The target is a Glyoxalase/Bleomycin resistance protein/Dioxygenase superfamily protein from Bacteroidota.

Target sequence: MYTAKHLSPMIPSYNIKETIDFFISTLSFTAYMNEPGYAILLKDSHMVHILNAGADIGEMEFYLEIDNIDNLWDEIKDKLTGIKVREPFDREYGMREMHIIVPQTKTLLFVGSPSPKLPAP

Starting minibinder: SSLFVGNYSPEEEIRQLRIAVILLEAHRARLKQRLKEAGGNDPDLIRQIEETEAFIARFIAAIKELSQ

Computed backbone of the complex, before any changes:
Amino acid sequence: MYTAKHLSPMIPSYNIKETIDFFISTLSFTAYMNEPGYAILLKDSHMVHILNAGADIGEMEFYLEIDNIDNLWDEIKDKLTGIKVREPFDREYGMREMHIIVPQTKTLLFVGSPSPKLPAP
Amino acid sequence: SSLFVGNYSPEEEIRQLRIAVILLEAHRARLKQRLKEAGGNDPDLIRQIEETEAFIARFIAAIKELSQ
């Protein structure tokens, strides 16, 4: 038996300033640390680390569960111009999701909340 | 300290610096492997390694300062 104390992804970025700006301006994270080549950002109790990693970075994915994906979509949809995004849609396993390519990274962010409209078969 | 935005406990700052060092060490190891594969002379990889090492050293020094 153990207790998890903390879990933080690190997102490598081609251009850390643009990646930070996305998290802060679009997803309402705040800066915990914001140095020219390394950042730590916070939303509620959840932290992400961002590293300025140059041109050759690996792919990664992670998931952010939120309370209401349609409320977030309505707040941010006009800020997503030029960003690769799949708008919110319902999945057969009971989640409503949107998918965002985090700017200046090879990171796919899945955002989700429970779907109100899709009962299990 | 000047590394953090806002006013946090020394214990939380130390935790985040330790996490950052762990992650930066992994990144440094990846860069070193890439430099070896490139034959040891890639100016961009060398610069990235130096920047990574500078952050590691700075964060370790901050941990020591906060621990006193």
């Amino acid at each position: 038996m153990y207790t998890a104390k903390h879990l933080s992804p690190m997102i490598p970025s081609y251009n850390i300033k643009e990646t930070i700006d996305f998290f802060i301006s679009t997803l309402s994270f705040t800066a915990y640390m914001n140095e020219p080549g390394y950042a730590i950002l916070l939303k509620d109790s959840h932290m992400v680390h961002i590293l300025n990693a140059g041109a050759d970075i690996g792919e990664m994915e992670f998931y952010l569960e939120i309370d209401n994906i349609d409320n977030l979509w309505d707040e941010i949809k006009d800020k997503l111009t030029g960003i690769k995004v799949r708008e919110p849609f319902d999945r057969e396993y009971g989640m409503r999701e949107m998918h965002i390519i985090v700017p200046q990274t090879k990171t796919l962010l899945f955002v989700g909340s429970p779907s109100p409209k899709l009962p299990a078969p | 300290s000047s590394l953090f935005v806002g006013n946090y406990s020394p214990e939380e700052e130390i935790r985040q610096l330790r996490i950052a060092v762990i992650l930066l060490e992994a990144h440094r190891a990846r860069l070193k492997q890439r430099l070896k594969e490139a034959g040891g002379n890639d100016p961009d990889l060398i610069r990235q390694i130096e920047e990574t090492e500078a952050f590691i050293a700075r964060f370790i020094a901050a941990i020591k300062e906060l621990s006193q």

All structures and binding effects here are model predictions, and experiments might show otherwise.

The first design changes the binder from L to I at position 3, in a loop, and H to E at position 27, in helix 1. The starting binder cannot be placed reliably on the target, so neither has known contacts. The variant is predicted to perform like its parent. Its placement is equally uncertain, and neither substitution is kept.

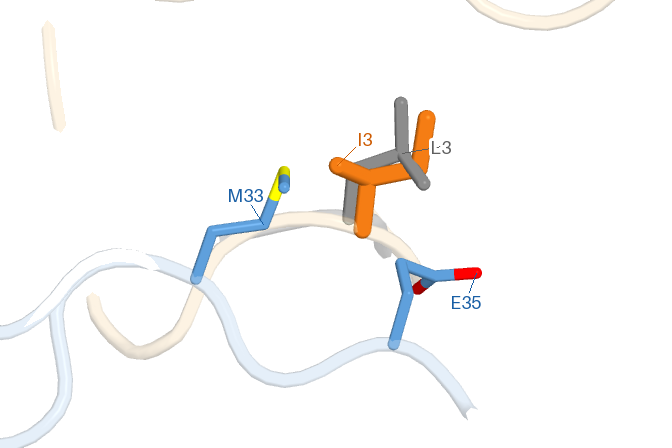
L to I at position 3 near target M33 and E35, with the old side chain gray, the new one orange and target residues blue. Throughout, dashed lines are the polar contacts of just the one model drawn; the text goes by what most predictions agree on, which may be fewer bonds.

Next comes L to Y at position 23, in helix 1, again without known contacts. Predicted binding shows a large gain, and this becomes the parent sequence. Y23 rests against target M10 and H49 and hydrogen-bonds to the backbone of target S8. A ring that combines packing with a polar group probably helps settle the binder here.

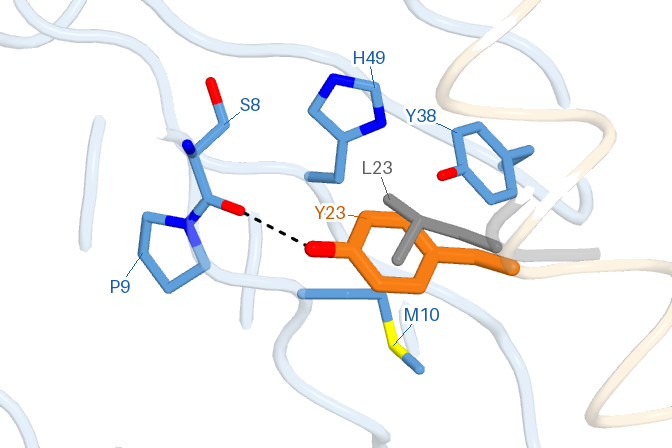
L to Y at position 23, with target S8, M10 and H49.

Y to M at position 23 is paired with R to H at position 34, where the helix 1 arginine forms a salt bridge with target D56. The pair is predicted to make a poorer binder and is dropped. M23 touches target M10, I11, P12, Y38 and L51 but loses tyrosine's hydrogen bond. H34 hydrogen-bonds to target D56 without the salt bridge. Either loss could matter.

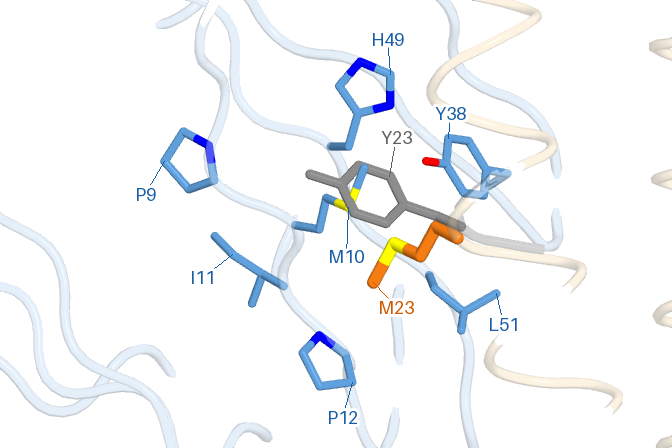
Y to M at position 23, with target M10, I11, P12, Y38 and L51.

Now consider H to R at position 27 and K to R at position 36, both in helix 1. H27 lies against target L51 and A53, while K36 has no lasting contact. The substitutions destabilize the modelled complex and are discarded. R27 keeps both partners and adds a hydrogen bond to the target A53 backbone, so the contacts do not explain the loss.

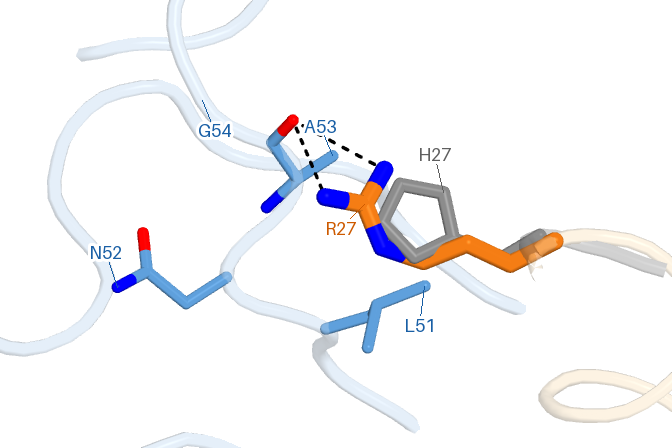
H to R at position 27, with target L51 and A53.

The next design has E to N at position 13, in helix 1, and F to L at position 55, in helix 2. E13 grazes target Y32, and F55 meets target E35 and G37. This binder is predicted to outperform the parent sequence and replaces it. N13 hydrogen-bonds to target Y32 through both backbone and side chain, while L55 retains only target G37. Better engagement of the tyrosine is a plausible cause, though neither substitution is tested alone.

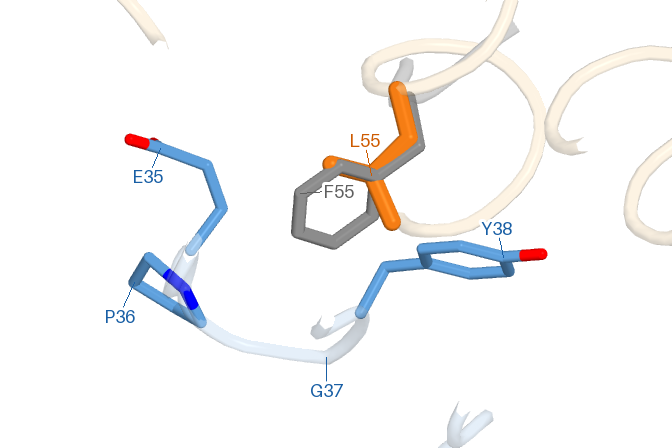
F to L at position 55, with target E35, G37 and Y38.

L to I at position 3 now accompanies Y to L at position 23. L3 touches target E35, and Y23 engages target S8, M10 and H49. Computed binding shows a large loss, so the parent stays. I3 adds contact with target M33, while L23 keeps the packing partners but lacks the hydrogen bond. Position 23 is the likelier cause, since this reverses the earlier single substitution.

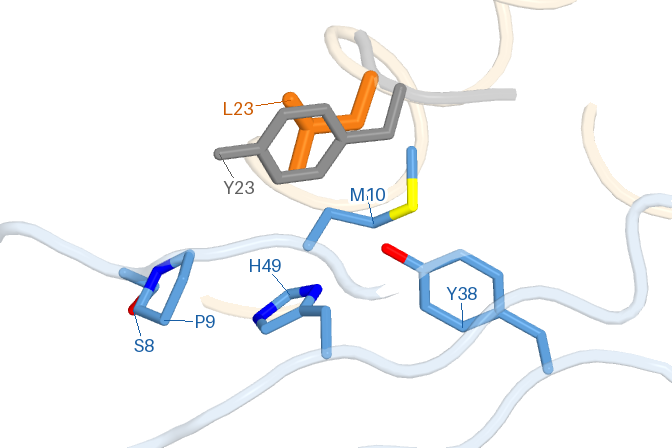
Y to L at position 23, with target S8, M10 and H49.

H to L at position 27 replaces the ring beside target L51 and A53. It is predicted to leave binding about unchanged and is not adopted. Leucine reaches the same residues, suggesting that histidine mainly supplies packing here.

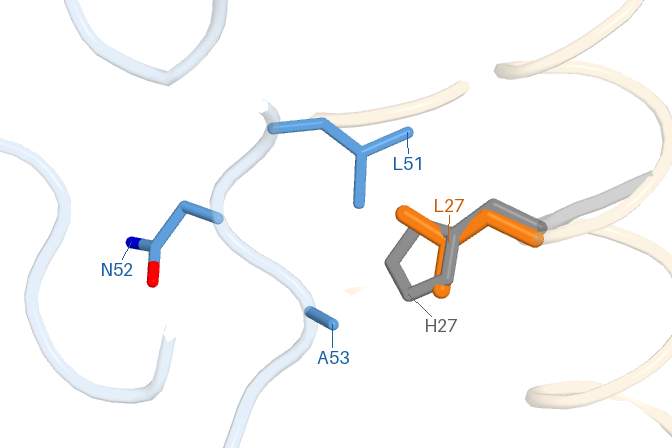
H to L at position 27, with target L51, N52 and A53.

Take L to Y at position 3 with A to N at position 20. L3 contacts target E35, and A20, in helix 1, sits against target Y38. The pair greatly destabilizes the predicted complex and is rejected. Both contacts persist, and N20 even hydrogen-bonds to target H49. Position 20 may have little room for a larger, polar group, although Y3 could also contribute.

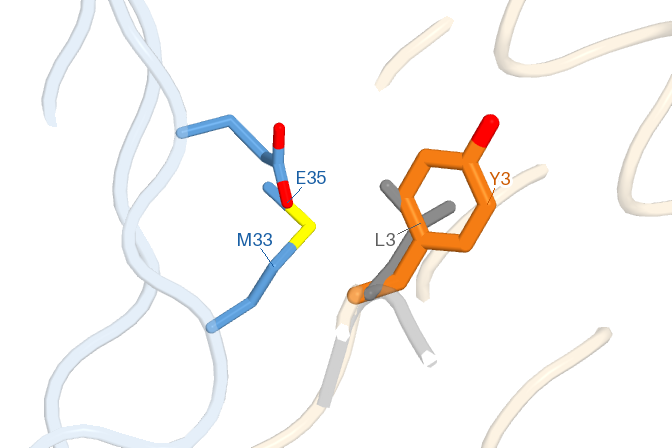
L to Y at position 3, with target M33 and E35.

L to I at position 55 shifts the branch point of a side chain touching target G37. In the model, this binder performs like the parent sequence, which is retained. I55 keeps that contact, so the site appears to accept either shape.

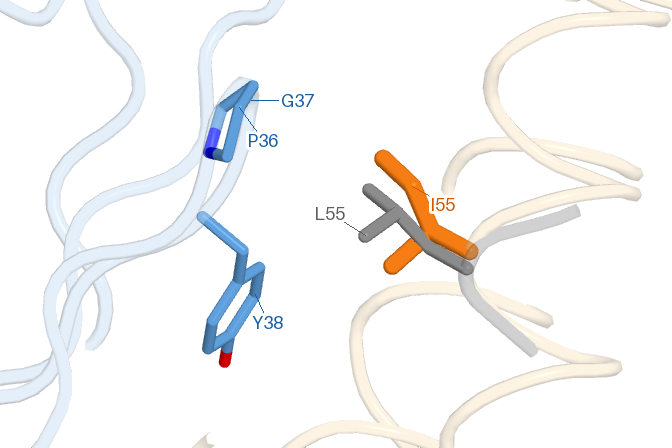
L to I at position 55, with target P36, G37 and Y38.

Another design combines V to D at position 5 with N to A at position 13. V5, in the loop, touches target A31 and shares a backbone hydrogen bond with target Y32, which N13 also bonds to. Predicted binding is level with the parent, and neither substitution is kept. Both side-chain contacts disappear while both backbone bonds survive, suggesting that the backbone matters more at these positions.

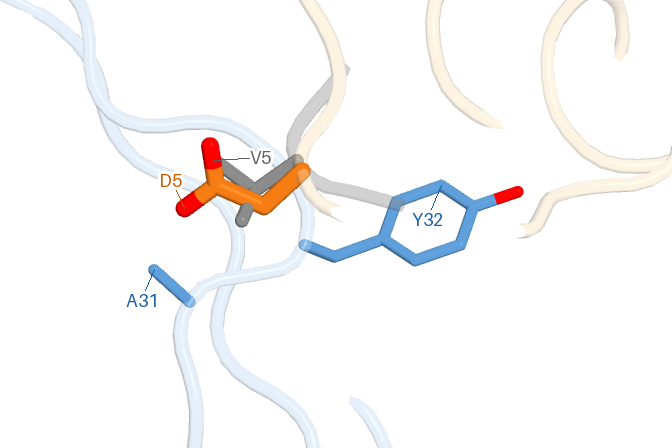
V to D at position 5, with target A31 and Y32.

In helix 1, E to L at position 12 joins I to N at position 19. E12 rests on target Y32, and I19 on target H6 and H49. The pair is predicted to make a better binder and is carried forward. L12 extends its packing to target M47, while N19 keeps both histidine contacts and hydrogen-bonds to target H6. Each seems better matched to its surroundings, one nonpolar and the other polar, but their contributions cannot be separated.

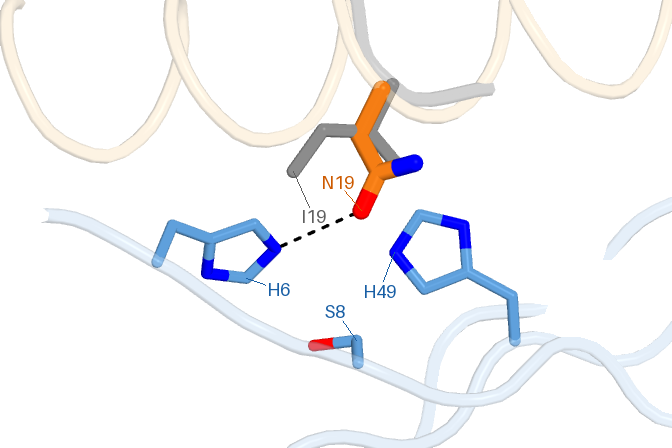
I to N at position 19, with target H6, S8 and H49.

The next substitutions are L to F at position 3, N to Y at position 13, R to W at position 15 and Y to F at position 23. On the target, L3 meets M33 and E35, N13 bonds to Y32, R15 touches H6, and Y23 bonds to S8. Together they destabilize the computed complex and are dropped. Y13 gains packing, but F3 has no steady partner, W15 only brushes target K5, and F23 lacks the bonding hydroxyl. Binder V5 also loses its backbone bond, leaving several possible causes.

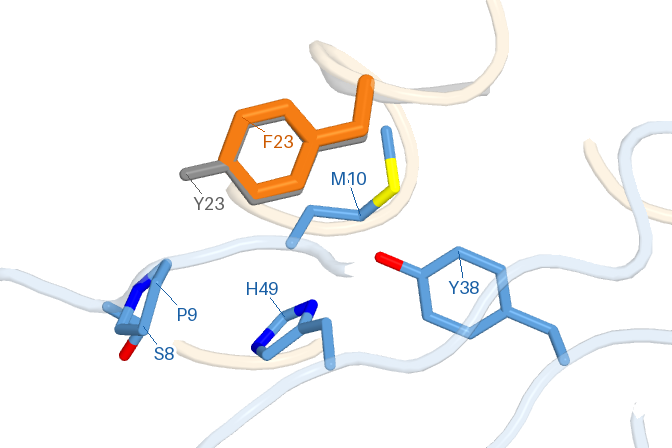
Y to F at position 23, with target S8, M10 and H49.

A to F at position 20 replaces the methyl group facing target Y38. This binder is predicted to fall far short of the parent sequence and is discarded. It can no longer be placed reliably, probably because the ring cannot fit where the helix approaches the target closely.

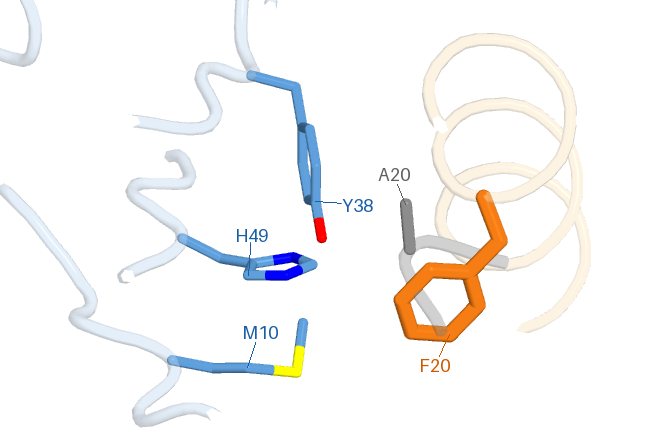
A to F at position 20, with target M10, Y38 and H49.

Now come V to E at position 5, S to P at position 9, Y to H at position 23 and R to K at position 58. V5 contacts target A31 and Y32, and loop residue S9 has no stable partner. Y23 engages target S8, M10 and H49, while R58, in helix 2, forms a salt bridge with target E35. The result is a gain in predicted binding, and all four enter the parent sequence.

E5 and K58 preserve their predecessors' contacts, and P9 still has none. H23 lies against target M10 and Y38 without the S8 bond, so that bond is evidently dispensable in this combination. Binder N19 gains a hydrogen bond to target H49, and helix 2 gains packing. The smaller ring may let its neighbours settle, or proline may stiffen the loop, but no substitution is isolated.

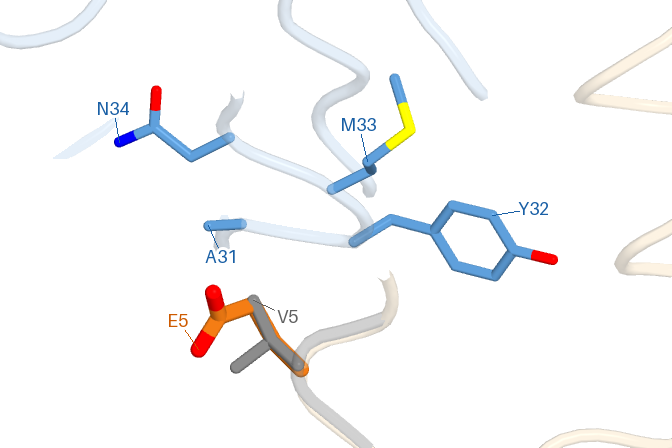
V to E at position 5, with target A31 and Y32.

N to I at position 19 is tried with R to F at position 30. N19 bonds to target H6 and H49, while R30, in helix 1, has no persistent contact. The pair is predicted to make a much poorer binder and is rejected. I19 touches both histidines but cannot hydrogen-bond to them, and F30 only skims target A55 and D56. The lost bonds are the likelier cause, though F30 may share responsibility.

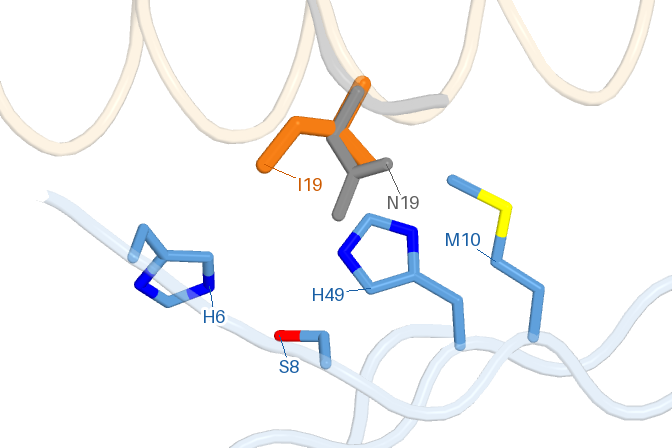
N to I at position 19, with target H6 and H49.

A to F at position 20, facing target Y38, is combined with R to N at position 30, which lacks a steady partner. The modelled complex is strongly destabilized, and the parent stands. No reliable placement emerges. Phenylalanine did this alone, so crowding at position 20 would be explanation enough.

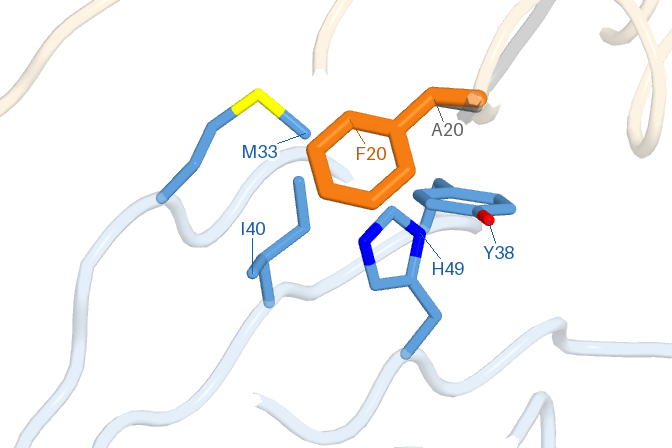
A to F at position 20, with the variant laid onto the earlier design's pose beside target M33, Y38, I40 and H49.

The best design overall is the one that introduces E5, P9, H23 and K58 while inheriting L12, N13, N19 and L55. It has a confidently modelled interface and is predicted to bind far better than the start.

Final sequence: SSLFEGNYPPELNIRQLRNAVIHLEAHRARLKQRLKEAGGNDPDLIRQIEETEALIAKFIAAIKELSQ

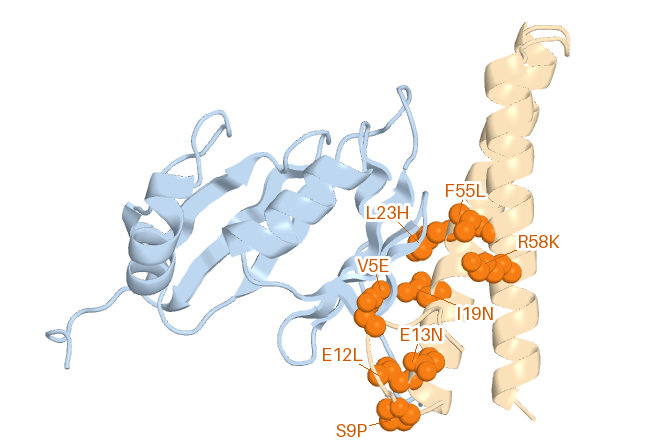
The final complex, with the target pale blue, the binder pale orange and side chains that differ from the start as orange spheres.

Against this target, the predictions favor an interface carried by helix 1. Position 23 does best with a ring bearing a polar group, tyrosine or histidine, against target M10. Position 19 appears to want a hydrogen-bonding side chain such as asparagine for target H6 and H49, and position 20 a small one such as alanine against target Y38. Histidine or leucine at position 27 covers target L51 and A53.

Around this core, the favored designs hold target Y32 through backbone hydrogen bonds from positions 5 and 13, where side chains can vary. They also set leucine at position 12 against target Y32 and M47, and a positive charge at position 58 beside target E35. The predictions argue most directly against bulk at position 20 and leucine at position 23. With less certainty, because the substitutions come in combination, they also disfavor methionine or phenylalanine at position 23, isoleucine at position 19 and arginine at position 27.